# Designing a minibinder against a lipocalin-like protein

The target is a lipocalin-like domain-containing protein from Rikenellaceae, and the sequence used here may be just one domain of it.

Target sequence: MRWKNLILMLAAIPALCPLQSCDATKEEALLNDLTEGYWREEQDENKLLVRFSGSESLFYYACSGPDKAGRYDAYYDTSIQSYTQYAIDVRNGRLCLLPDAWYDILVLNSTTLTLGTDDGETVKFIKVPAESVTVMSREEYLDKHPETFPEN

The site spans several β-strands and neighbouring loops, with a stretch near the target's C-terminus at one edge. The 64-residue minibinder meets it mainly through its second and third helices and the adjoining loops.

Starting binder sequence: MSEKDKELEKRVLEVAKKEGFGGINPDIVISLFRIKRLHVRHLSEDEQIKRFIKMLKKIAKEKQ

This is the structural model for those sequences.
Amino acid sequence: MRWKNLILMLAAIPALCPLQSCDATKEEALLNDLTEGYWREEQDENKLLVRFSGSESLFYYACSGPDKAGRYDAYYDTSIQSYTQYAIDVRNGRLCLLPDAWYDILVLNSTTLTLGTDDGETVKFIKVPAESVTVMSREEYLDKHPETFPEN
Amino acid sequence: MSEKDKELEKRVLEVAKKEGFGGINPDIVISLFRIKRLHVRHLSEDEQIKRFIKMLKKIAKEKQ
């Protein structure tokens, strides 16, 4: 009894599995890095935290920090949620986080997200671990940070 | 950051408020403007603001 068809299938499976596994692992690692924690612009004193979640969810948080312990206060601004989706083109290395605006992913790893444009402009984001961020209500945040909306 | 850029960002906040987006956290407005500006830095400041406000109208709810 010879299972020549089975042997051929087994031979094909190893060749496909390594290629498929490597591509899936690399794409999965990039998406895990993108969606883990929060992203803060490196040089921004008035801070935005960006969070990518799941396959297309994008959240903008207003934040204050870091304090001496490296912690941030944040709240989710629901006034901008009606078109807060991201799209990623892993094959071409591009990220869409604003309507009709795609950015080149120049760096994406566990700590750094650097975006660029065709004109050579760039912006660098630094990972903020989720445990460093305290999310609170808008009212609670504004009570703690009254300077956010100057009354004058 | 240059004094000119600070004045531009002040104008962005004033225009956003006039357009009904005064309820958005100002830090978010400015941070989104800086990110959007990367695509339109070659345009005049007036056009940069116009393009940014157009984008805000797509992604932000006006206060009712």

All structures and outcomes here are computed, and no experiment supports any statement about binding. Each candidate is made from the best design so far and compared with it. Mutated residues always belong to the binder, and the partners they touch belong to the target.

## The second helix and its approach loop

Candidate 1 carries Pro26Leu and His39Ile. The binder's Pro26 rests on the target's Phe149, while His39 lies against Ala101, Tyr103 and Thr117 and hydrogen-bonds to the backbone of Trp102. What happens when both become branched and hydrophobic?

Result: Predicted binding is about the same, and the starting design stays. The binder adopts a different pose, with Leu26 making no lasting contact and Ile39 touching Tyr103 and Val123. The new packing may offset the lost hydrogen bond, though the shift makes this hard to judge.

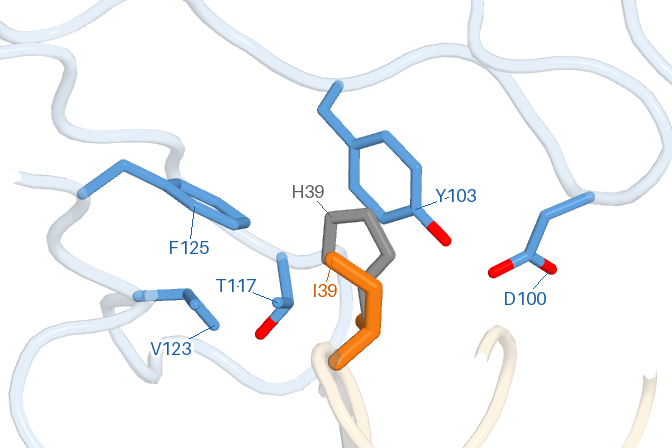
His39Ile near target Tyr103, Thr117 and Val123, with the old binder laid onto the new pose; in close-ups the old side chain is gray, the new one orange and target residues blue. Only one of the repeated predictions is pictured each time, with dashes for its possible hydrogen bonds; the text follows the consensus of the predictions, so the two can differ.

Candidate 2 combines Asn25Tyr, Ile28Tyr and Ile35Asp. Asn25 touches Ala62 and hydrogen-bonds to Tyr75 and, through its backbone, to Asp77. Ile28 meets Leu48, Ala62 and Asp77. Ile35 sits against Leu98, Tyr103 and Phe125, with a backbone hydrogen bond to Tyr103. How do two rings and an acid fare here?

Result: By the model, this candidate is far less likely to bind, and it finds no reliable pose. A charge among Ile35's hydrophobic partners is probably costly, and the tyrosines may be too bulky, but the three effects cannot be separated.

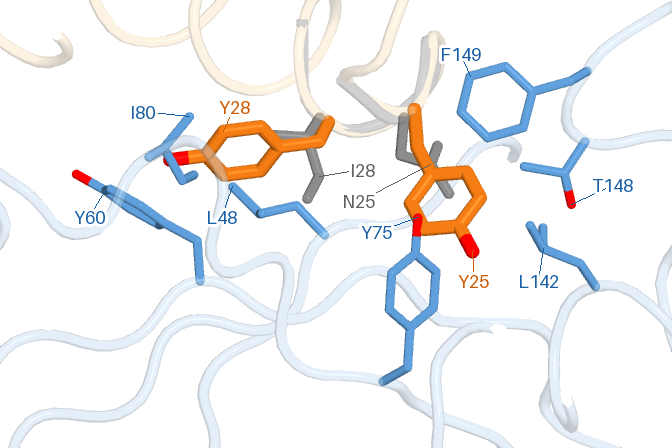
Ile28Tyr and Asn25Tyr near target Leu48, Tyr60 and Tyr75, with the variant laid onto the earlier design's pose.

Candidate 3 has Asp27Arg, Ile28Arg and Ile59Val. Asp27 only grazes the target's Lys47, and Ile28 occupies the patch at Leu48 and Ala62. Ile59 leans on Tyr83 and Pro99, and its backbone hydrogen-bonds to Ser82. What do two arginines and a smaller branched residue do?

Result: The mutations are predicted to diminish binding greatly. In a changed pose, Arg28 hydrogen-bonds to Ser79 and touches Phe149, while Arg27 and Val59 merely brush Glu45 and Ser79, respectively. Giving up the hydrophobic contacts at positions 28 and 59 is a plausible cause.

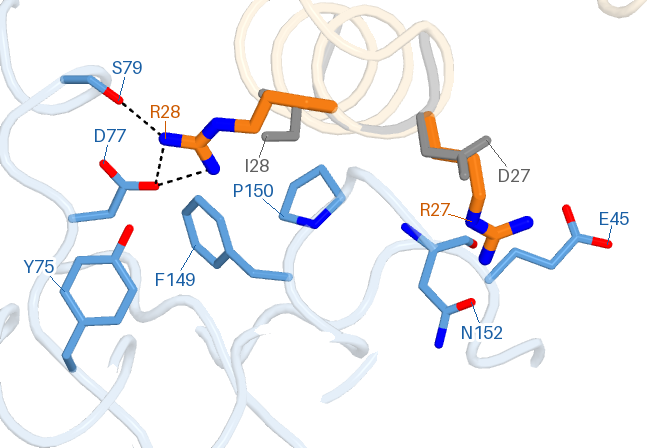
Ile28Arg and Asp27Arg near target Glu45, Ser79 and Phe149, with the old binder laid onto the new pose.

## Around the target's Tyr60, Leu98 and Pro99

Candidate 4 pairs Leu32Met with Met55Tyr. The binder's Leu32 lies on Tyr60, and Met55, in the third helix, covers Leu98 and Pro99. How does this surface respond to differently shaped side chains?

Result: Binding becomes much less likely, by the model. Met32 still reaches Tyr60, but Tyr55 touches only Pro99, and the binder's Ile35 also loses Leu98. The rigid ring may keep the helices from closing around that leucine, although Met32 could contribute.

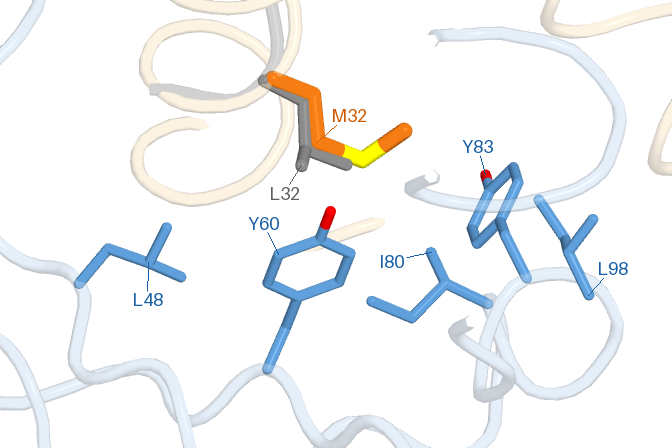
Leu32Met among target Leu48, Tyr60 and Leu98.

Candidate 5 introduces Leu38Phe and Met55Phe. Leu38 contacts Tyr103, Glu121, Thr122 and Val123, and Met55 again starts on Leu98 and Pro99. What follows from a phenylalanine at each position?

Result: The pair is predicted to diminish binding. The pose changes, placing Phe38 against Glu41, Asn46 and Phe125, while Phe55 keeps Leu98 but loses Pro99. The rings may be too large for the original arrangement.

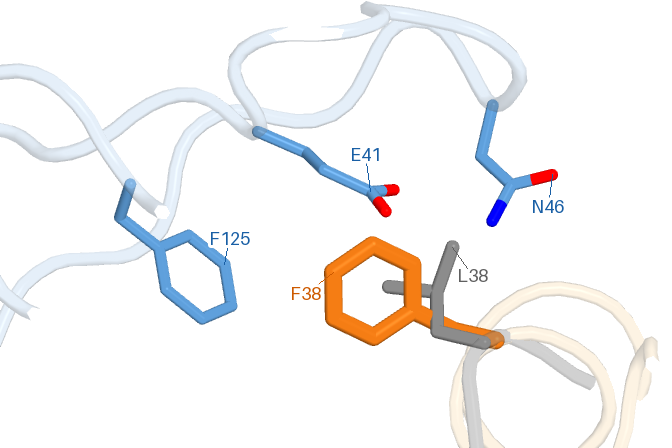
Leu38Phe near target Glu41, Asn46 and Phe125, with the old binder laid onto the new pose.

Candidate 6 makes Met55Leu and Ile59Ser. Both original residues touch the target's Pro99, with Met55 also on Leu98 and Ile59 also at Ser82 and Tyr83. How do shorter side chains compare?

Result: This candidate is less likely to bind, by the model. Leu55 retains both partners, whereas Ser59 touches only Ser82 and lacks the backbone hydrogen bond. Lost hydrophobic coverage at position 59 is the likelier explanation, though neither mutation is tested alone.

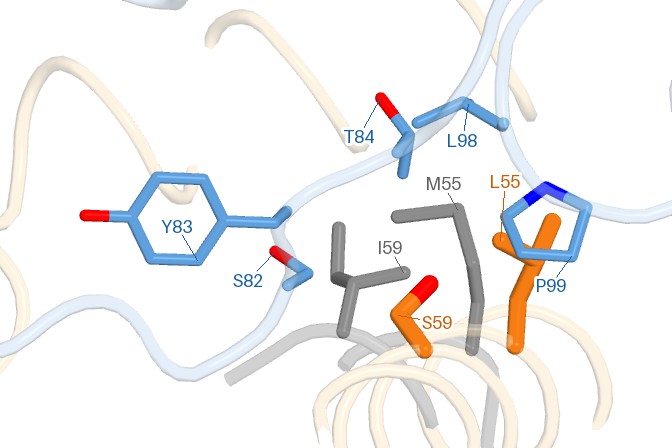
Ile59Ser and Met55Leu beside target Ser82, Tyr83, Leu98 and Pro99.

## Along the second helix

Candidate 7 contains Ile24Leu and Pro26Leu. The binder's Ile24, in the loop before the helix, touches Ile80, and Pro26 touches Phe149. What is the effect of two leucines?

Result: Predicted binding falls sharply. Leu24 keeps Ile80 and Leu26 moves to Pro150, but the binder's Asn25 loses its backbone bond to Asp77, Ile28 loses Leu48, and Ile35 loses Phe125. A reshaped loop may unseat the helix. Since Pro26Leu is tolerated in candidate 1, suspicion falls on Ile24Leu or the combination.

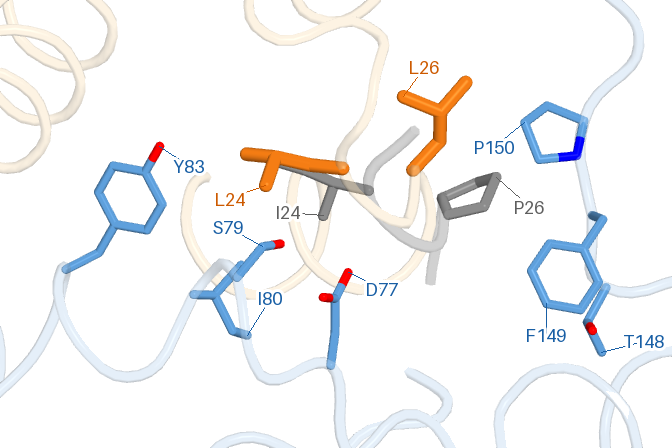
Ile24Leu and Pro26Leu near target Ile80, Phe149 and Pro150.

Candidate 8 tries Ile28Val and His39Lys. Ile28 touches Leu48, Ala62 and Asp77, while His39 touches Ala101, Tyr103 and Thr117 and bonds to Trp102's backbone. What comes of trimming one and lengthening the other?

Result: The mutations are predicted to boost binding, and this becomes the best design so far. Val28 keeps Leu48 and Ala62 but leaves Asp77. Lys39 preserves the Trp102 bond and lies along Tyr103 and Thr117. Elsewhere, the binder's Gly23 gains a backbone hydrogen bond to Arg138 and Lys36 reaches Leu98, while Leu38 loses Thr122. Valine may let the helix settle, and lysine offers both a carbon stem and a hydrogen-bond donor; either could account for the gain.

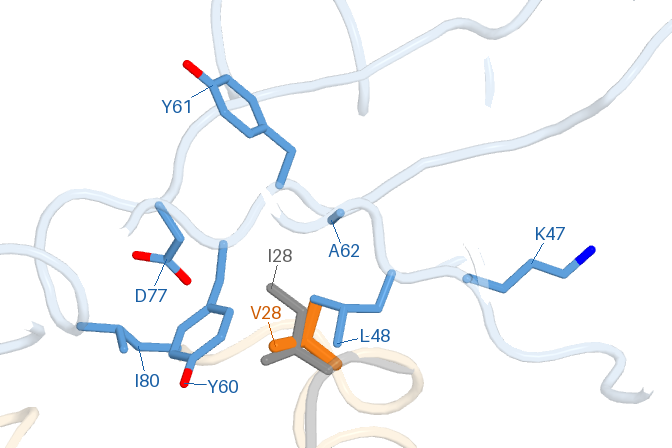
Ile28Val among target Leu48, Ala62 and Asp77.

Candidate 9 adds Asp27Val and Lys36Glu. Asp27 now rests against the target's Lys47, and Lys36 against Leu98. How much do these charges matter?

Result: By the model, the candidate is much less likely to bind. Val27 touches Asn46 and Lys47, and Glu36 still touches Leu98, so the contacts do not explain the drop. Removing an acid beside Lys47, or adding one to face an acid-rich target, may be unfavorable.

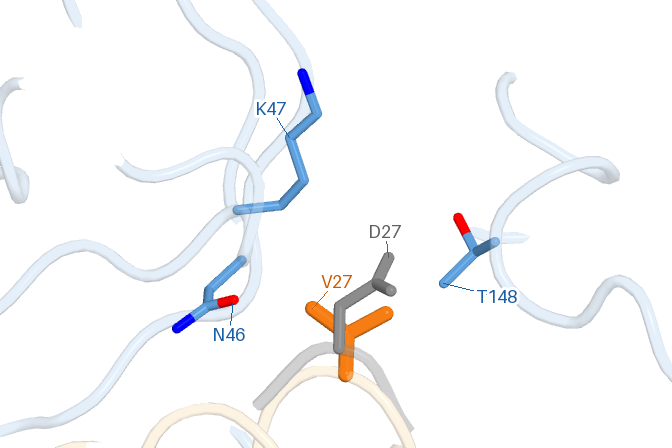
Asp27Val near target Asn46 and Lys47.

Candidate 10 brings Leu32Ala and Lys58Leu. The binder's Leu32 covers Tyr60, while Lys58 lies on Pro99 and forms a salt bridge with Asp100. What happens with a smaller residue at one and an uncharged residue at the other?

Result: A large loss of binding is predicted, with no dependable pose. Alanine probably leaves a gap over Tyr60, and leucine cannot pair with Asp100. Either loss, or both, could be responsible.

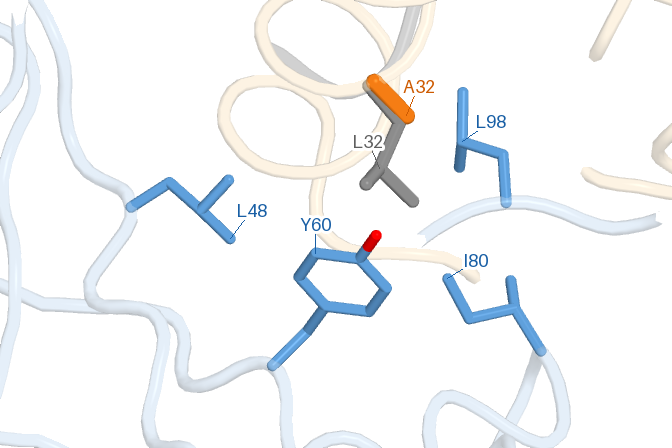
Leu32Ala near target Leu48, Tyr60 and Leu98.

Candidate 11 joins Asp27Val to Val28Thr. Asp27 contacts Lys47, and Val28 contacts Leu48 and Ala62. Threonine has valine's shape but carries a hydroxyl. How does the pair fare?

Result: These mutations are predicted to diminish binding substantially. Val27 stays on Lys47, but Thr28 only skims Leu48 and Asp77. Hydrogen bonds from the binder's Gly23 to Arg138 and from its Arg34 to Asn46 disappear. A hydroxyl probably suits this hydrophobic patch poorly, although Asp27Val, shared with candidate 9, is also suspect.

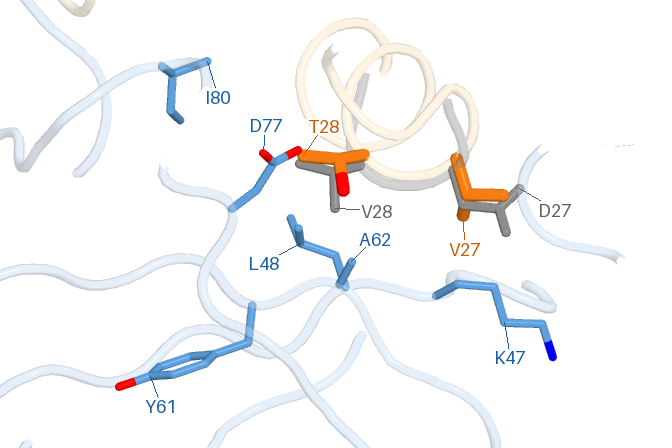
Val28Thr and Asp27Val near target Lys47, Leu48 and Ala62.

## Near the target's Glu121 and Val123

Candidate 12 carries Leu32Ile, Leu38Pro and His42Lys. Leu32 touches Tyr60, Leu38 touches Tyr103, Glu121 and Val123, and His42 just grazes Asp119. What do these three mutations do together?

Result: The model rates binding as less likely. Ile32 keeps Tyr60, Pro38 keeps Glu121 and Val123, and Lys42 meets Asp119. The binder's Ser31 gains a hydrogen bond to Asp44, while its Gly23 and Arg34 lose theirs. These contacts point to no clear cause.

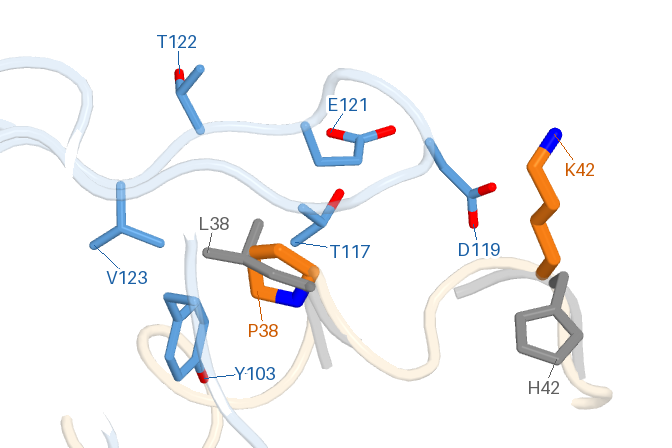
Leu38Pro and His42Lys near target Asp119, Glu121 and Val123.

Candidate 13 combines Ser31Gly, Leu38Pro and Ile59Leu. Ser31 touches Leu48 and hydrogen-bonds to Asn46, Leu38 has the partners just described, and Ile59 now touches only Pro99. How does proline fare in this company?

Result: This candidate is more likely to bind, by the model, and becomes the best design so far. Gly31 scarcely meets Leu48, Pro38 again touches Glu121 and Val123, and Leu59 spans Ile80 and Pro99. The binder's Asn25 gains packing against Tyr75, and His42 hydrogen-bonds to Asp119. Leucine's reach and a closer fit at glycine may both help. Pro38 and the loss of the Gly23 and Arg34 bonds recur here, so they are unlikely to explain candidate 12 by themselves.

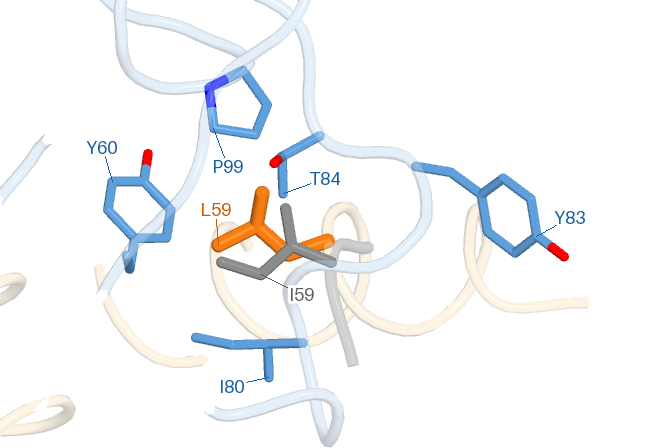
Ile59Leu near target Ile80, Thr84 and Pro99.

## The edges of the interface

Candidate 14 has Asp27Glu and Lys39Ser. Asp27 touches Lys47, while Lys39 runs along Ala101, Tyr103 and Thr117 and bonds to Trp102's backbone. What follows from a longer acid and a shorter hydrogen-bond donor?

Result: Predicted binding drops steeply. Glu27 still touches Lys47, but Ser39 hardly reaches its neighbours and makes no bond to Trp102. Serine is probably too short: even the isoleucine of candidate 1 supplies packing. Glu27 may share the cost.

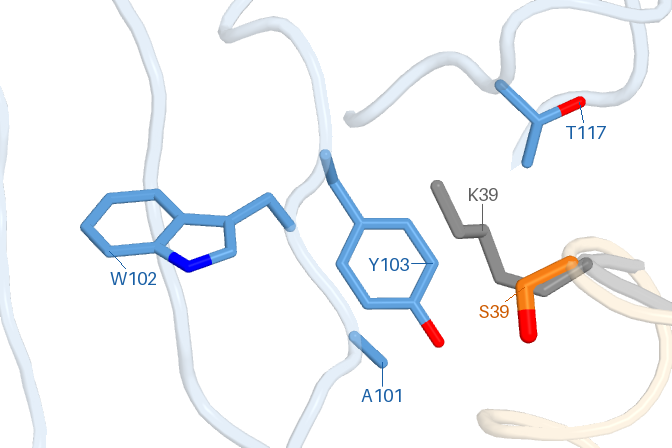
Lys39Ser near target Ala101, Trp102, Tyr103 and Thr117.

Candidate 15 introduces Asn25His and Lys36Tyr. Asn25 touches Ala62 and Tyr75, hydrogen-bonding to Tyr75 and through its backbone to Asp77. Lys36 touches Leu98. What do rings do at these positions?

Result: The pair is predicted to boost binding, giving a new best design so far. His25 gives up the Tyr75 hydrogen bond but keeps the other contacts, adds Thr148 and Phe149, and hydrogen-bonds to Thr148's side chain and backbone. Tyr36 covers Leu98 and Ala101, while the binder's Pro26 leaves Phe149. Histidine seems to bridge the strands and the C-terminal stretch, and tyrosine broadens the hydrophobic contact, so both may contribute.

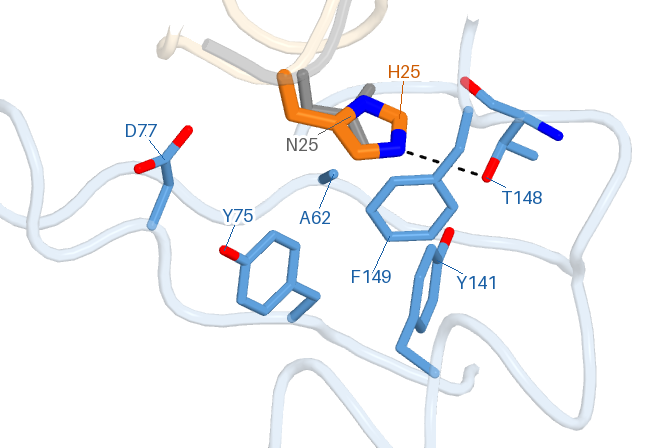
Asn25His among target Ala62, Tyr75, Asp77, Thr148 and Phe149.

Candidate 16 makes Lys61Gly and Glu62Leu in the binder's tail. Lys61 now has no persistent partner, and Glu62 only brushes the target's Tyr83. What does removing these charges do?

Result: The model finds binding about equally likely, so the mutations are not kept. Gly61 grazes Tyr83 and Leu62 holds no contact, suggesting that the tail contributes little.

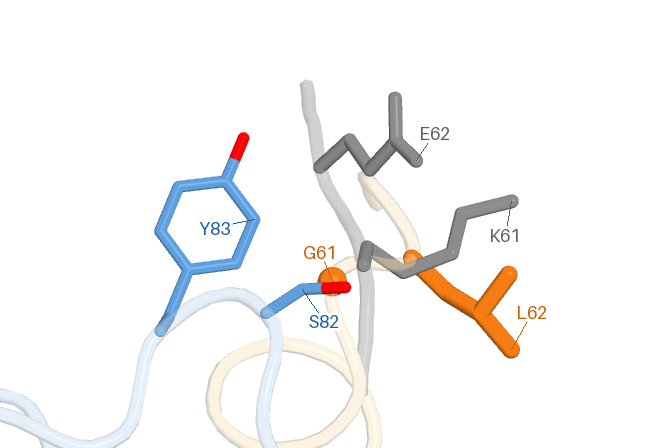
Glu62Leu and Lys61Gly near target Ser82 and Tyr83, with the old binder laid onto the new pose.

## What the target wants

The overall best is candidate 15, carrying Asn25His, Ile28Val, Ser31Gly, Lys36Tyr, Leu38Pro, His39Lys and Ile59Leu. By the model, it is far more likely to bind than the starting design, and its interface is predicted with confidence.

Final binder sequence: MSEKDKELEKRVLEVAKKEGFGGIHPDVVIGLFRIYRPKVRHLSEDEQIKRFIKMLKKLAKEKQ

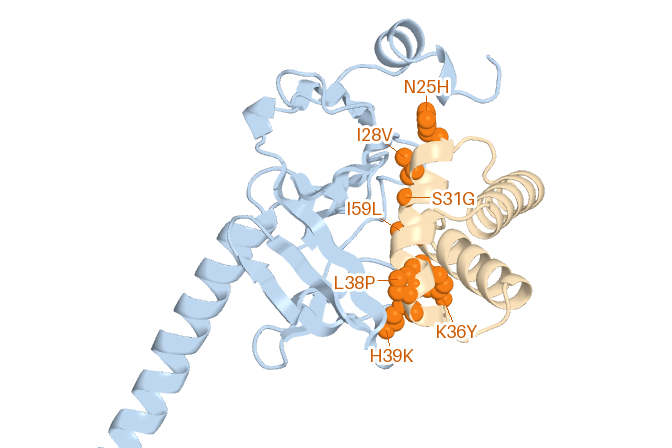
The final complex, with the target pale blue, the binder pale orange and side chains that differ from the start as orange spheres.

The predictions favor a core of moderately sized hydrophobic side chains. The binder's Ile24 meets Ile80, Val28 meets Leu48 and Ala62, Leu32 covers Tyr60, and Ile35 sits on Leu98 and Phe125. Met55 and Leu59 surround Pro99, and Tyr36 extends the packing to Ala101. Compact residues are accommodated at binder positions 31 and 38.

Around that core, the model favors side chains that both pack and make polar bonds: His25 at the target's Thr148, and Lys39 at Tyr103 and the Trp102 backbone. The binder's Asp27, Arg41 and Lys58 form salt bridges with Lys47, Glu121 and Asp100, respectively, and His42 hydrogen-bonds to Asp119.

Because the mutations come in groups, the cautions are inferences. The predictions argue against polar or charged residues at binder positions 28, 35 and 59, large rings at 28, 38 and 55, very short side chains at 32 and 39, and replacing Asp27 or Leu32.